How can a protein grip a surface where bulky aromatic rings, charged side chains and the backbone of a β-strand lie side by side? Each calls for different chemistry, and a binder has to supply it within a small area. That is the problem posed by this site on the small ribosomal subunit protein uS8, and the binder here is a nanobody. Every structure and every verdict on binding below comes from computation, and none has been checked by experiment.

The target sequence is: MNLSDPVANMLTSIRNANMRGYKTVIFPYSVFKWQICKKLVGNNFLSQCWYDDKNRNIKVDIKYANQNSRIHQIKKISKPSQHIHWQVAELKKNCRGRGFYFISTPFGLLTHREALAKNQGGKIIFFIS

The starting nanobody is: QVQLVESGGGLVQAGGSLRLSCAASRRVFNLLTMAWFRQAPGKEREFVAKISDDGGTTTYGDSVKGRFTISRDNAEYLVYLQMDSLKPEDTAVYYCAATRLYGDFTGEEYFDYWGQGTQVTVSS

In silico complex, binder last:
């Protein structure tokens, strides 16, 4: 567990639970993690998320259809030691395949399609497919 | 422990407008999904609208889509339901509801906190 990268720790917990077929994943709350979880619900990777204010945890349910989830790969892109920023031209070049790149922008956390629609670059947080 | 108090109900002519308000008692309001439900006499409670904790996502029941607008003021712990183009079939007791869940749901079983309700009557 890398305590200096709480987002990577959350993504690893989701990846591990997905690999084992678990439904629910629990991890410590933060505003940024909560924003990521809501985006994952909105893009149908998670079925729901909720905040447990008593224990300050986020709980998420992985979305399964016919015993299979929609999650095939999760990869943290920017690290504490190396921040990866892409401008619009780099987004167009690098985001061509299947899956979703999630980008931190002045408009908040966006998928690469949302960022391109706003003609906006930003810091690449993670990829999920 | 969240207390919800609705206000703004009353009698209005068909085609008119009314705005309902729901006041919440605690700062945890800013982390809750808020919703309005309604119940006409002899009918089951019906989903009307919901709004995410930050106001970024709204969902409407089919019977009110295009006529009703849900909004929230997180500084004052208020949620509103603006009801335009009211019809007699909109007559009901309207309930404010809240949940800690975020997701694609509209059933009343997902909501933990409920107000006492406010009567809306639309005359023909």

Residues are numbered sequentially along each chain, not by an antibody convention. The target offers Trp34, Lys38 and Val41 in helical structure, a strand from Ser47 to Tyr51, and the loop residues Tyr29 and Asp53. The binder has an Asp53 of its own, so the two need keeping apart.

In the starting model, the binder's Leu31 in CDR1 rests against target Tyr51. In CDR2, its Asp53 and Asp54 form salt bridges with target Lys38, and Asp53 also hydrogen-bonds to Trp34. In CDR3, Leu101 touches target Trp50, while Tyr102 lies against Trp34, Lys38, Val41 and Cys49 and makes a backbone hydrogen bond with Cys49. Every edit is to the binder, and each mutant is compared with the baseline, the best design so far.

What does Asp53→Thr do in the binder's CDR2? Predicted affinity decreases. The aspartate pairs with target Lys38 and accepts a hydrogen bond from Trp34, whereas the mutant cannot be placed reliably on the target. Threonine is polar but uncharged, so the likely cost is the salt bridge. The starting design remains the baseline.

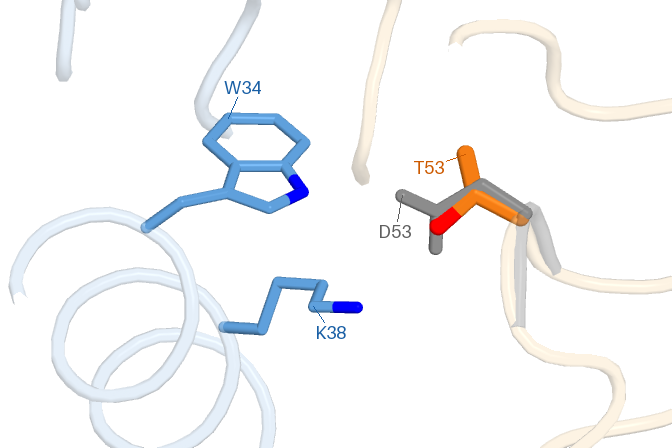
Asp53→Thr, laid onto the earlier design's pose near target Trp34 and Lys38, with the old side chain gray, the new one orange and target residues blue. The close-ups each come from a single predicted structure, whose polar contacts are dashed; the discussion ignores those that don't recur across predictions.

How does Tyr102→Leu fare in CDR3? It gives a poorer predicted binder and is dropped. Tyrosine spans target Trp34, Lys38, Val41 and Cys49, but with leucine the binding arrangement becomes uncertain. Leucine is hydrophobic too, yet it may be too short to replace a broad, flat ring.

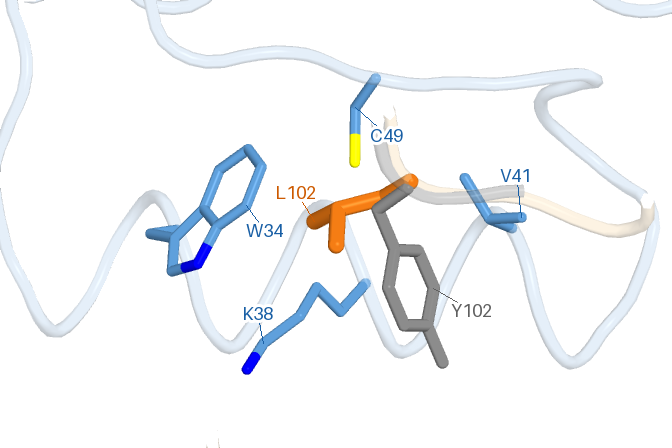
Tyr102→Leu, laid onto the earlier design's pose, with target Trp34, Lys38, Val41 and Cys49.

What about Arg100→Leu, in the same loop? Predicted affinity increases greatly. Arginine only grazes target Trp34, Cys49, Trp50, Tyr51 and Asp53. Leucine settles against Tyr51, and its backbone hydrogen-bonds to that residue's backbone. CDR1 gains as well: binder Arg27 forms a salt bridge with target Asp53, and Leu31 reaches Tyr29 and Trp34. A compact, uncharged side chain seems to let the whole binder seat more closely. This mutant becomes the baseline.

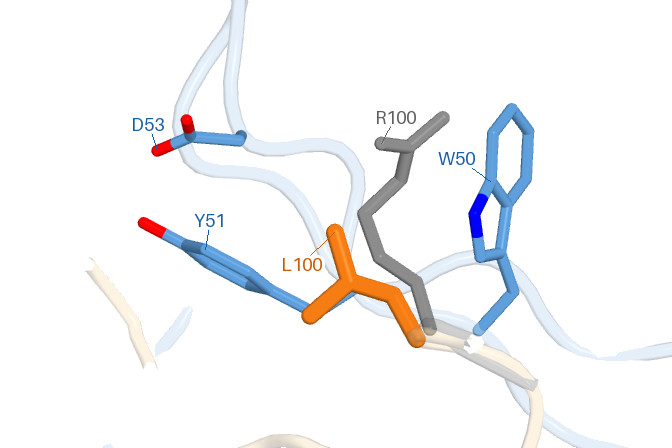
Arg100→Leu, with target Trp50, Tyr51 and Asp53.

Where does Leu100→His lead? The mutant is a much poorer predicted binder. Leucine's packing and backbone bond with target Tyr51 give way to a complex that cannot be modelled with confidence. Histidine's rigid, polar ring probably fits badly where leucine sits, and leucine stays.

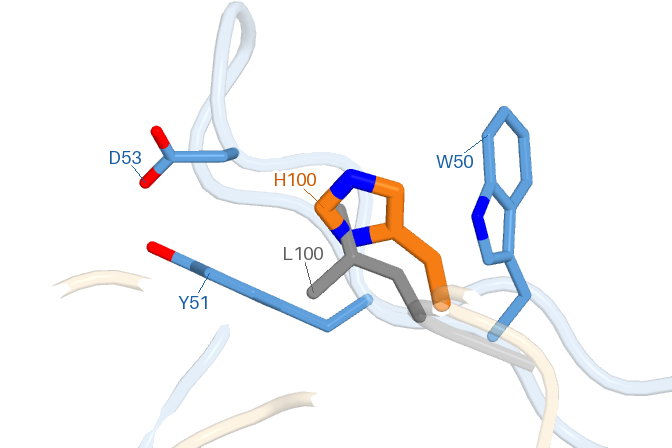
Leu100→His, with target Trp50, Tyr51 and Asp53.

What happens with Asp53→Val on this baseline? Predicted affinity decreases sharply. The binder's aspartate now nestles against target Lys38, in addition to its salt bridge there and its hydrogen bond to Trp34. With valine, no dependable pose emerges. Its hydrocarbon side chain can neither balance the lysine's charge nor accept a hydrogen bond, which plausibly explains the loss.

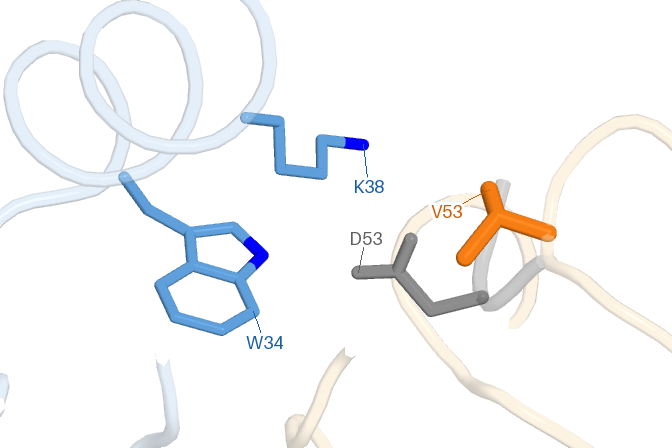
Asp53→Val, with target Trp34 and Lys38.

What comes of the pair Leu100→Asp + Tyr102→Phe? The result is a far poorer predicted binder. Its placement is uncertain, so neither position's contacts with the target strand can be counted on. Aspartate brings a charge to the spot beside target Tyr51, while phenylalanine keeps the ring at 102 but lacks the hydroxyl. The first looks the harsher change, but the pair cannot show whether phenylalanine alone would be tolerated.

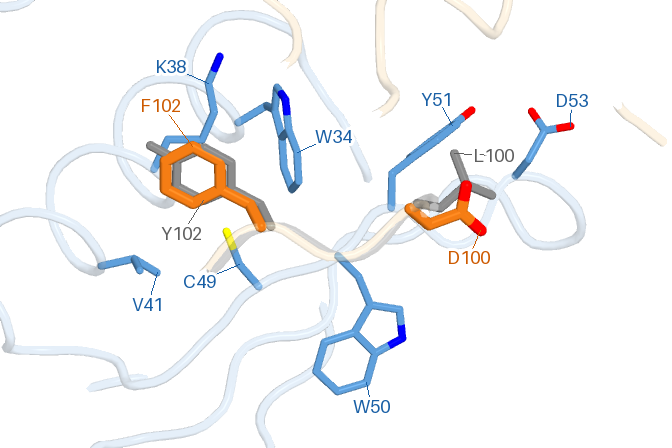
Leu100→Asp + Tyr102→Phe, with target Trp34, Lys38, Val41, Cys49, Trp50, Tyr51 and Asp53.

And Asp53→Leu? Predicted affinity decreases steeply. The aspartate's links to target Trp34 and Lys38 give way to another unreliable pose. Leucine branches at the same carbon as aspartate, so a similar outline is apparently not enough. Together with threonine and valine, it points to the carboxylate as what matters, and the baseline keeps it.

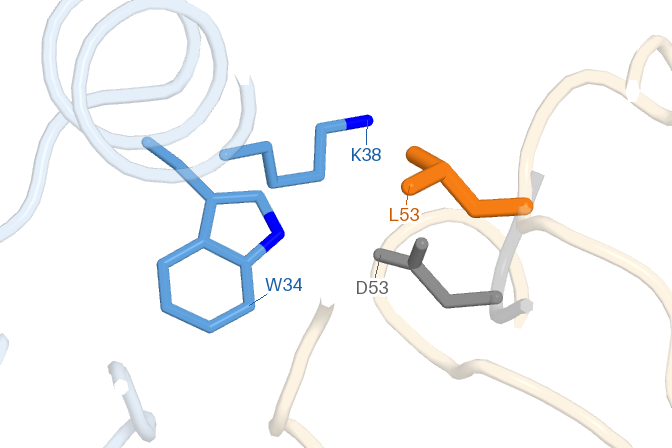
Asp53→Leu, with target Trp34 and Lys38.

How does Leu101→Arg play out in CDR3? This mutant is a better predicted binder. In the baseline, leucine lies against target Gln48 and Trp50. Arginine keeps the Trp50 contact and makes a hydrogen bond to Gln48. Its long chain can rest on an aromatic ring while its tip reaches a polar partner, a combination that appears to suit this spot. Arg101 joins Leu100 in the baseline.

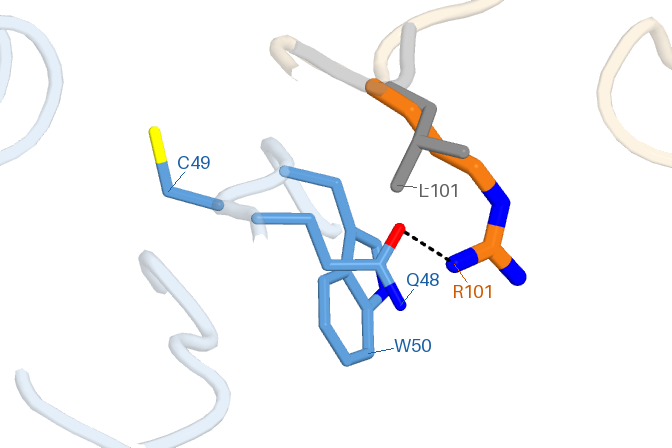
Leu101→Arg, with target Gln48, Cys49 and Trp50.

What is the effect of Leu100→Ile? Predicted affinity decreases greatly, although the two side chains are isomers. Isoleucine touches target Trp50 instead of Tyr51, and the backbone bond to Tyr51 disappears. Binder Arg27 also loses target Asp53, and Leu31 loses Tyr29 and Trp34, undoing the gains that came with leucine. Isoleucine branches right next to the backbone, which may keep the loop from lining up with the strand. Leucine is retained.

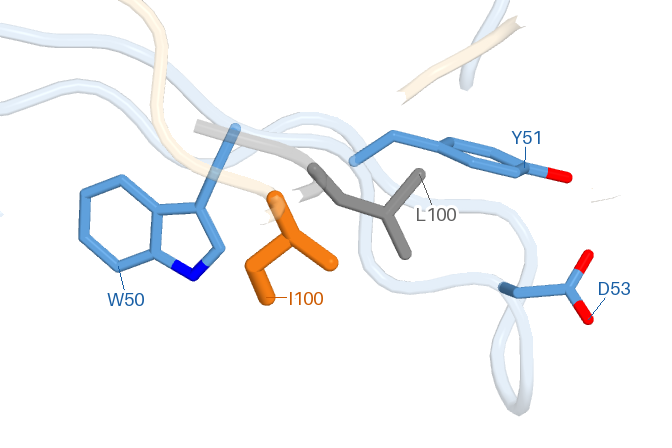
Leu100→Ile, with target Trp50, Tyr51 and Asp53.

What follows from Val28→Ile + Leu100→Ser, which alters both CDR1 and CDR3? The mutant is a much poorer predicted binder and is set aside. Ile28 presses against target Tyr51 and Asp53, which valine only brushes. Ser100 keeps the packing and backbone bond with Tyr51 and adds a hydrogen bond to its backbone. However, binder Arg26 replaces Arg27 as the partner of target Asp53, and Leu31 leaves Trp34. That shift in CDR1 may matter, but the contacts do not readily explain so large a loss, and neither edit can be singled out.

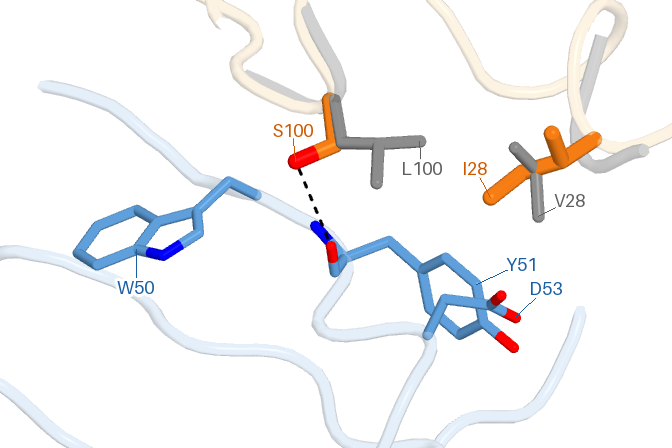
Val28→Ile + Leu100→Ser, with target Trp50, Tyr51 and Asp53.

How about Val28→Glu + Asp53→Gly? Predicted affinity decreases by a wide margin. Glu28 meets target Tyr51, and Leu100 picks up a contact with target Asp53, but Gly53 has no lasting hold on the target. The bonds from that position to Trp34 and Lys38 are gone, Arg27 loses its salt bridge, and Leu31 parts from Tyr29. Removing the binder's aspartate fits the earlier losses, though a glutamate near the target's acidic Asp53 could also contribute. Neither edit is kept.

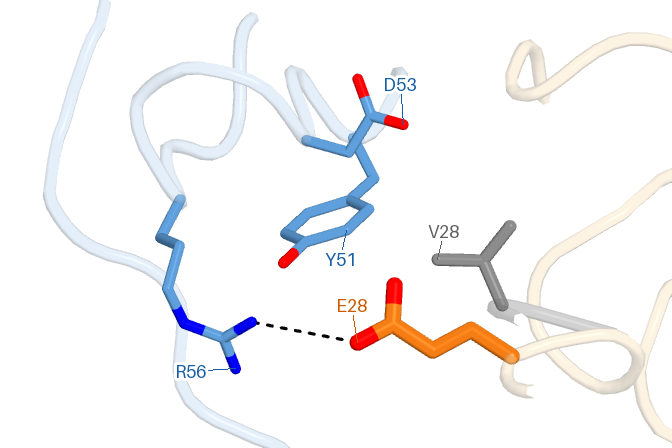
Val28→Glu, with target Tyr51, Asp53 and Arg56.

What does Val28→Leu + Thr57→Val bring? Predicted affinity increases. Leu28 lies against target Tyr51 and Asp53, where the shorter valine hardly reaches. Position 57, in CDR2, has no persistent target contact before or after. Better filling at 28 is the more visible explanation, but the edits are not tested separately, and isoleucine touched the same residues in a mutant that fared badly. Both edits enter the baseline.

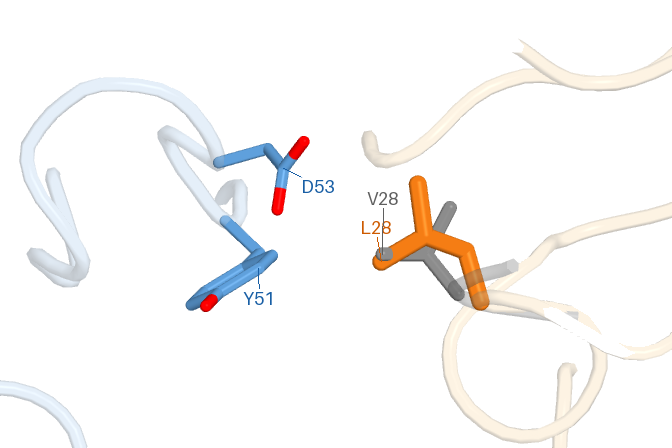
Val28→Leu, with target Tyr51 and Asp53.

What changes with Asp104→Ser in CDR3? Predicted affinity stays about the same. Aspartate only skims target Ser47, and serine makes no consistent contact. The position seems to lie at the fringe of the interface, where this charge matters little. The baseline keeps Asp104.

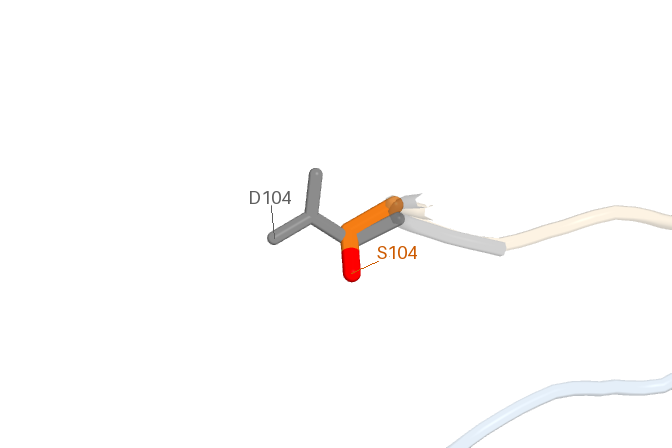
Asp104→Ser, with no target residue close enough to be drawn.

How does Tyr102→Leu behave on the present baseline? It makes a far poorer predicted binder. This time the pose can be read: leucine keeps target Lys38, Val41 and Cys49, including the backbone bond, but loses Trp34. That suggests the tyrosine is valuable for covering the whole patch, out to the tryptophan ring. The edit is again discarded.

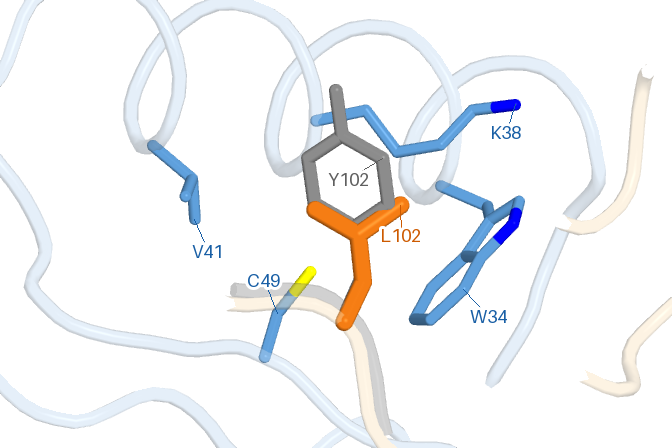
Tyr102→Leu, with target Trp34, Lys38, Val41 and Cys49.

What results from Asp54→Asn + Leu100→Val? Predicted affinity decreases heavily. Neutral Asn54 gives up the salt bridge and scarcely meets target Lys38, and binder Asp53 no longer lies snugly against that lysine. Val100 trades the packing and backbone bond with Tyr51 for a contact with Trp50, just as isoleucine does, and it too branches next to the backbone. Either edit could be costly, so the value of Asp54 alone remains open. The baseline stands.

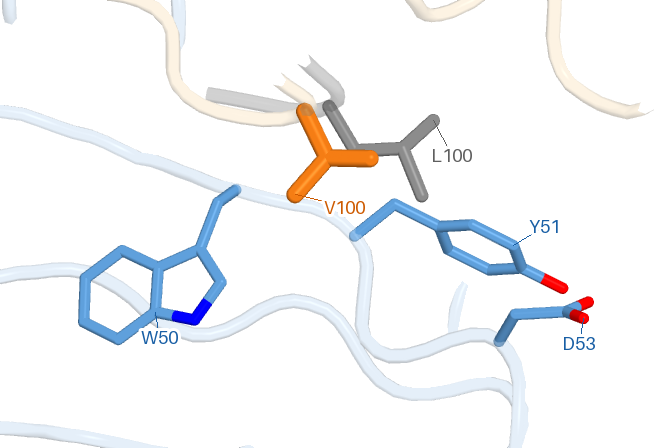
Leu100→Val, with target Trp50, Tyr51 and Asp53.

What does Tyr102→Asp do? The mutant is a much poorer predicted binder. Aspartate still touches target Lys38 and keeps the backbone bond with Cys49, but it forms no salt bridge and loses the packing against Trp34, Val41 and Cys49. The nearby lysine apparently does not make this a place for an acid, since much of the surface to be covered is hydrophobic.

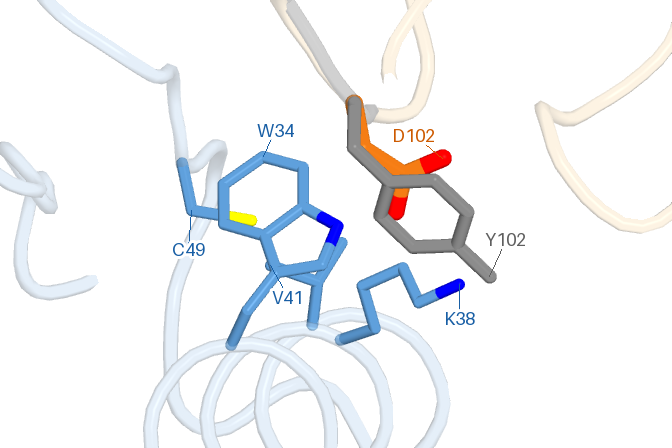
Tyr102→Asp, with target Trp34, Lys38, Val41 and Cys49.

And what of Tyr102→Arg? Predicted affinity decreases greatly. Arginine keeps target Lys38 and Cys49, along with the backbone bond, but loses Trp34 and Val41 and puts a positive charge close to the lysine's own. Repulsion probably adds to the cost of removing the ring. Leucine, aspartate and arginine all keep the backbone bond and all miss Trp34, so that bond alone does not seem sufficient. Tyrosine stays.

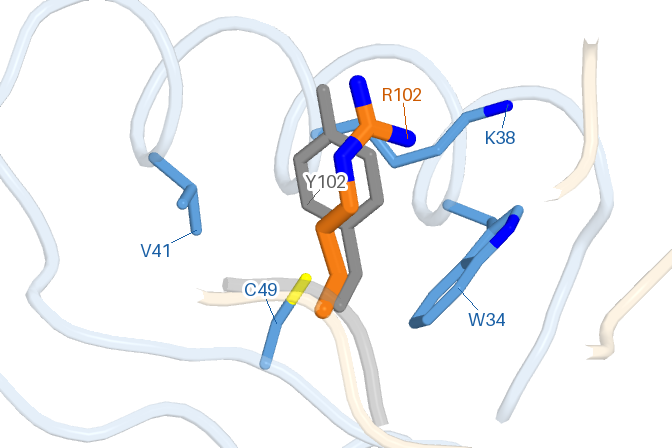
Tyr102→Arg, with target Trp34, Lys38, Val41 and Cys49.

The best design overall carries Val28→Leu + Thr57→Val + Arg100→Leu + Leu101→Arg. It is a far better predicted binder than the start, and its interface is modelled with confidence.

Its sequence is: QVQLVESGGGLVQAGGSLRLSCAASRRLFNLLTMAWFRQAPGKEREFVAKISDDGGVTTYGDSVKGRFTISRDNAEYLVYLQMDSLKPEDTAVYYCAATLRYGDFTGEEYFDYWGQGTQVTVSS

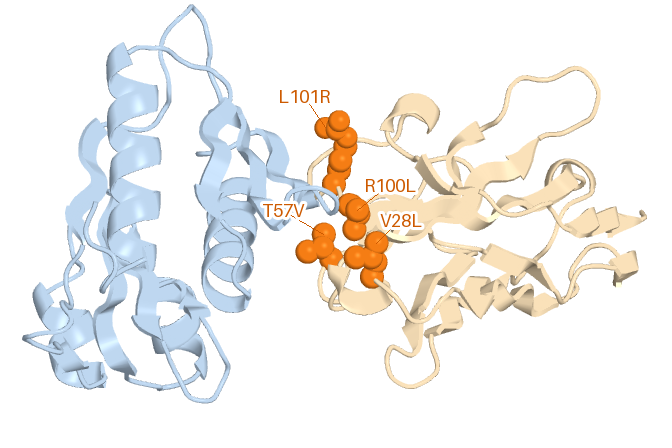
The final complex, with the target pale blue, the binder pale orange and the side chains that differ from the start as orange spheres.

So what does this target want from a binder? The predictions favor a CDR3 that makes backbone hydrogen bonds to the target strand at Cys49 and Tyr51, with a distinct side chain at each of three neighboring positions. Leucine at 100 lies against Tyr51, arginine at 101 rests on Trp50 and bonds to Gln48, and tyrosine at 102 covers Trp34, Lys38, Val41 and Cys49. In CDR2 they favor aspartate at 53, facing target Trp34 and Lys38, with Asp54 as a further partner for the lysine, though its role is less certain. In CDR1, the favored design sets Leu28 and Leu31 against the target's aromatic residues and pairs Arg27 with target Asp53.

The same predictions argue against neutral replacements for the binder's Asp53, against smaller aliphatic or charged residues at 102, and against arginine, histidine or branching next to the backbone at 100. Aspartate, serine and valine at 100 appear only in poorer double mutants, so the evidence against each is weaker. Position 104 appears to matter little, at least between aspartate and serine.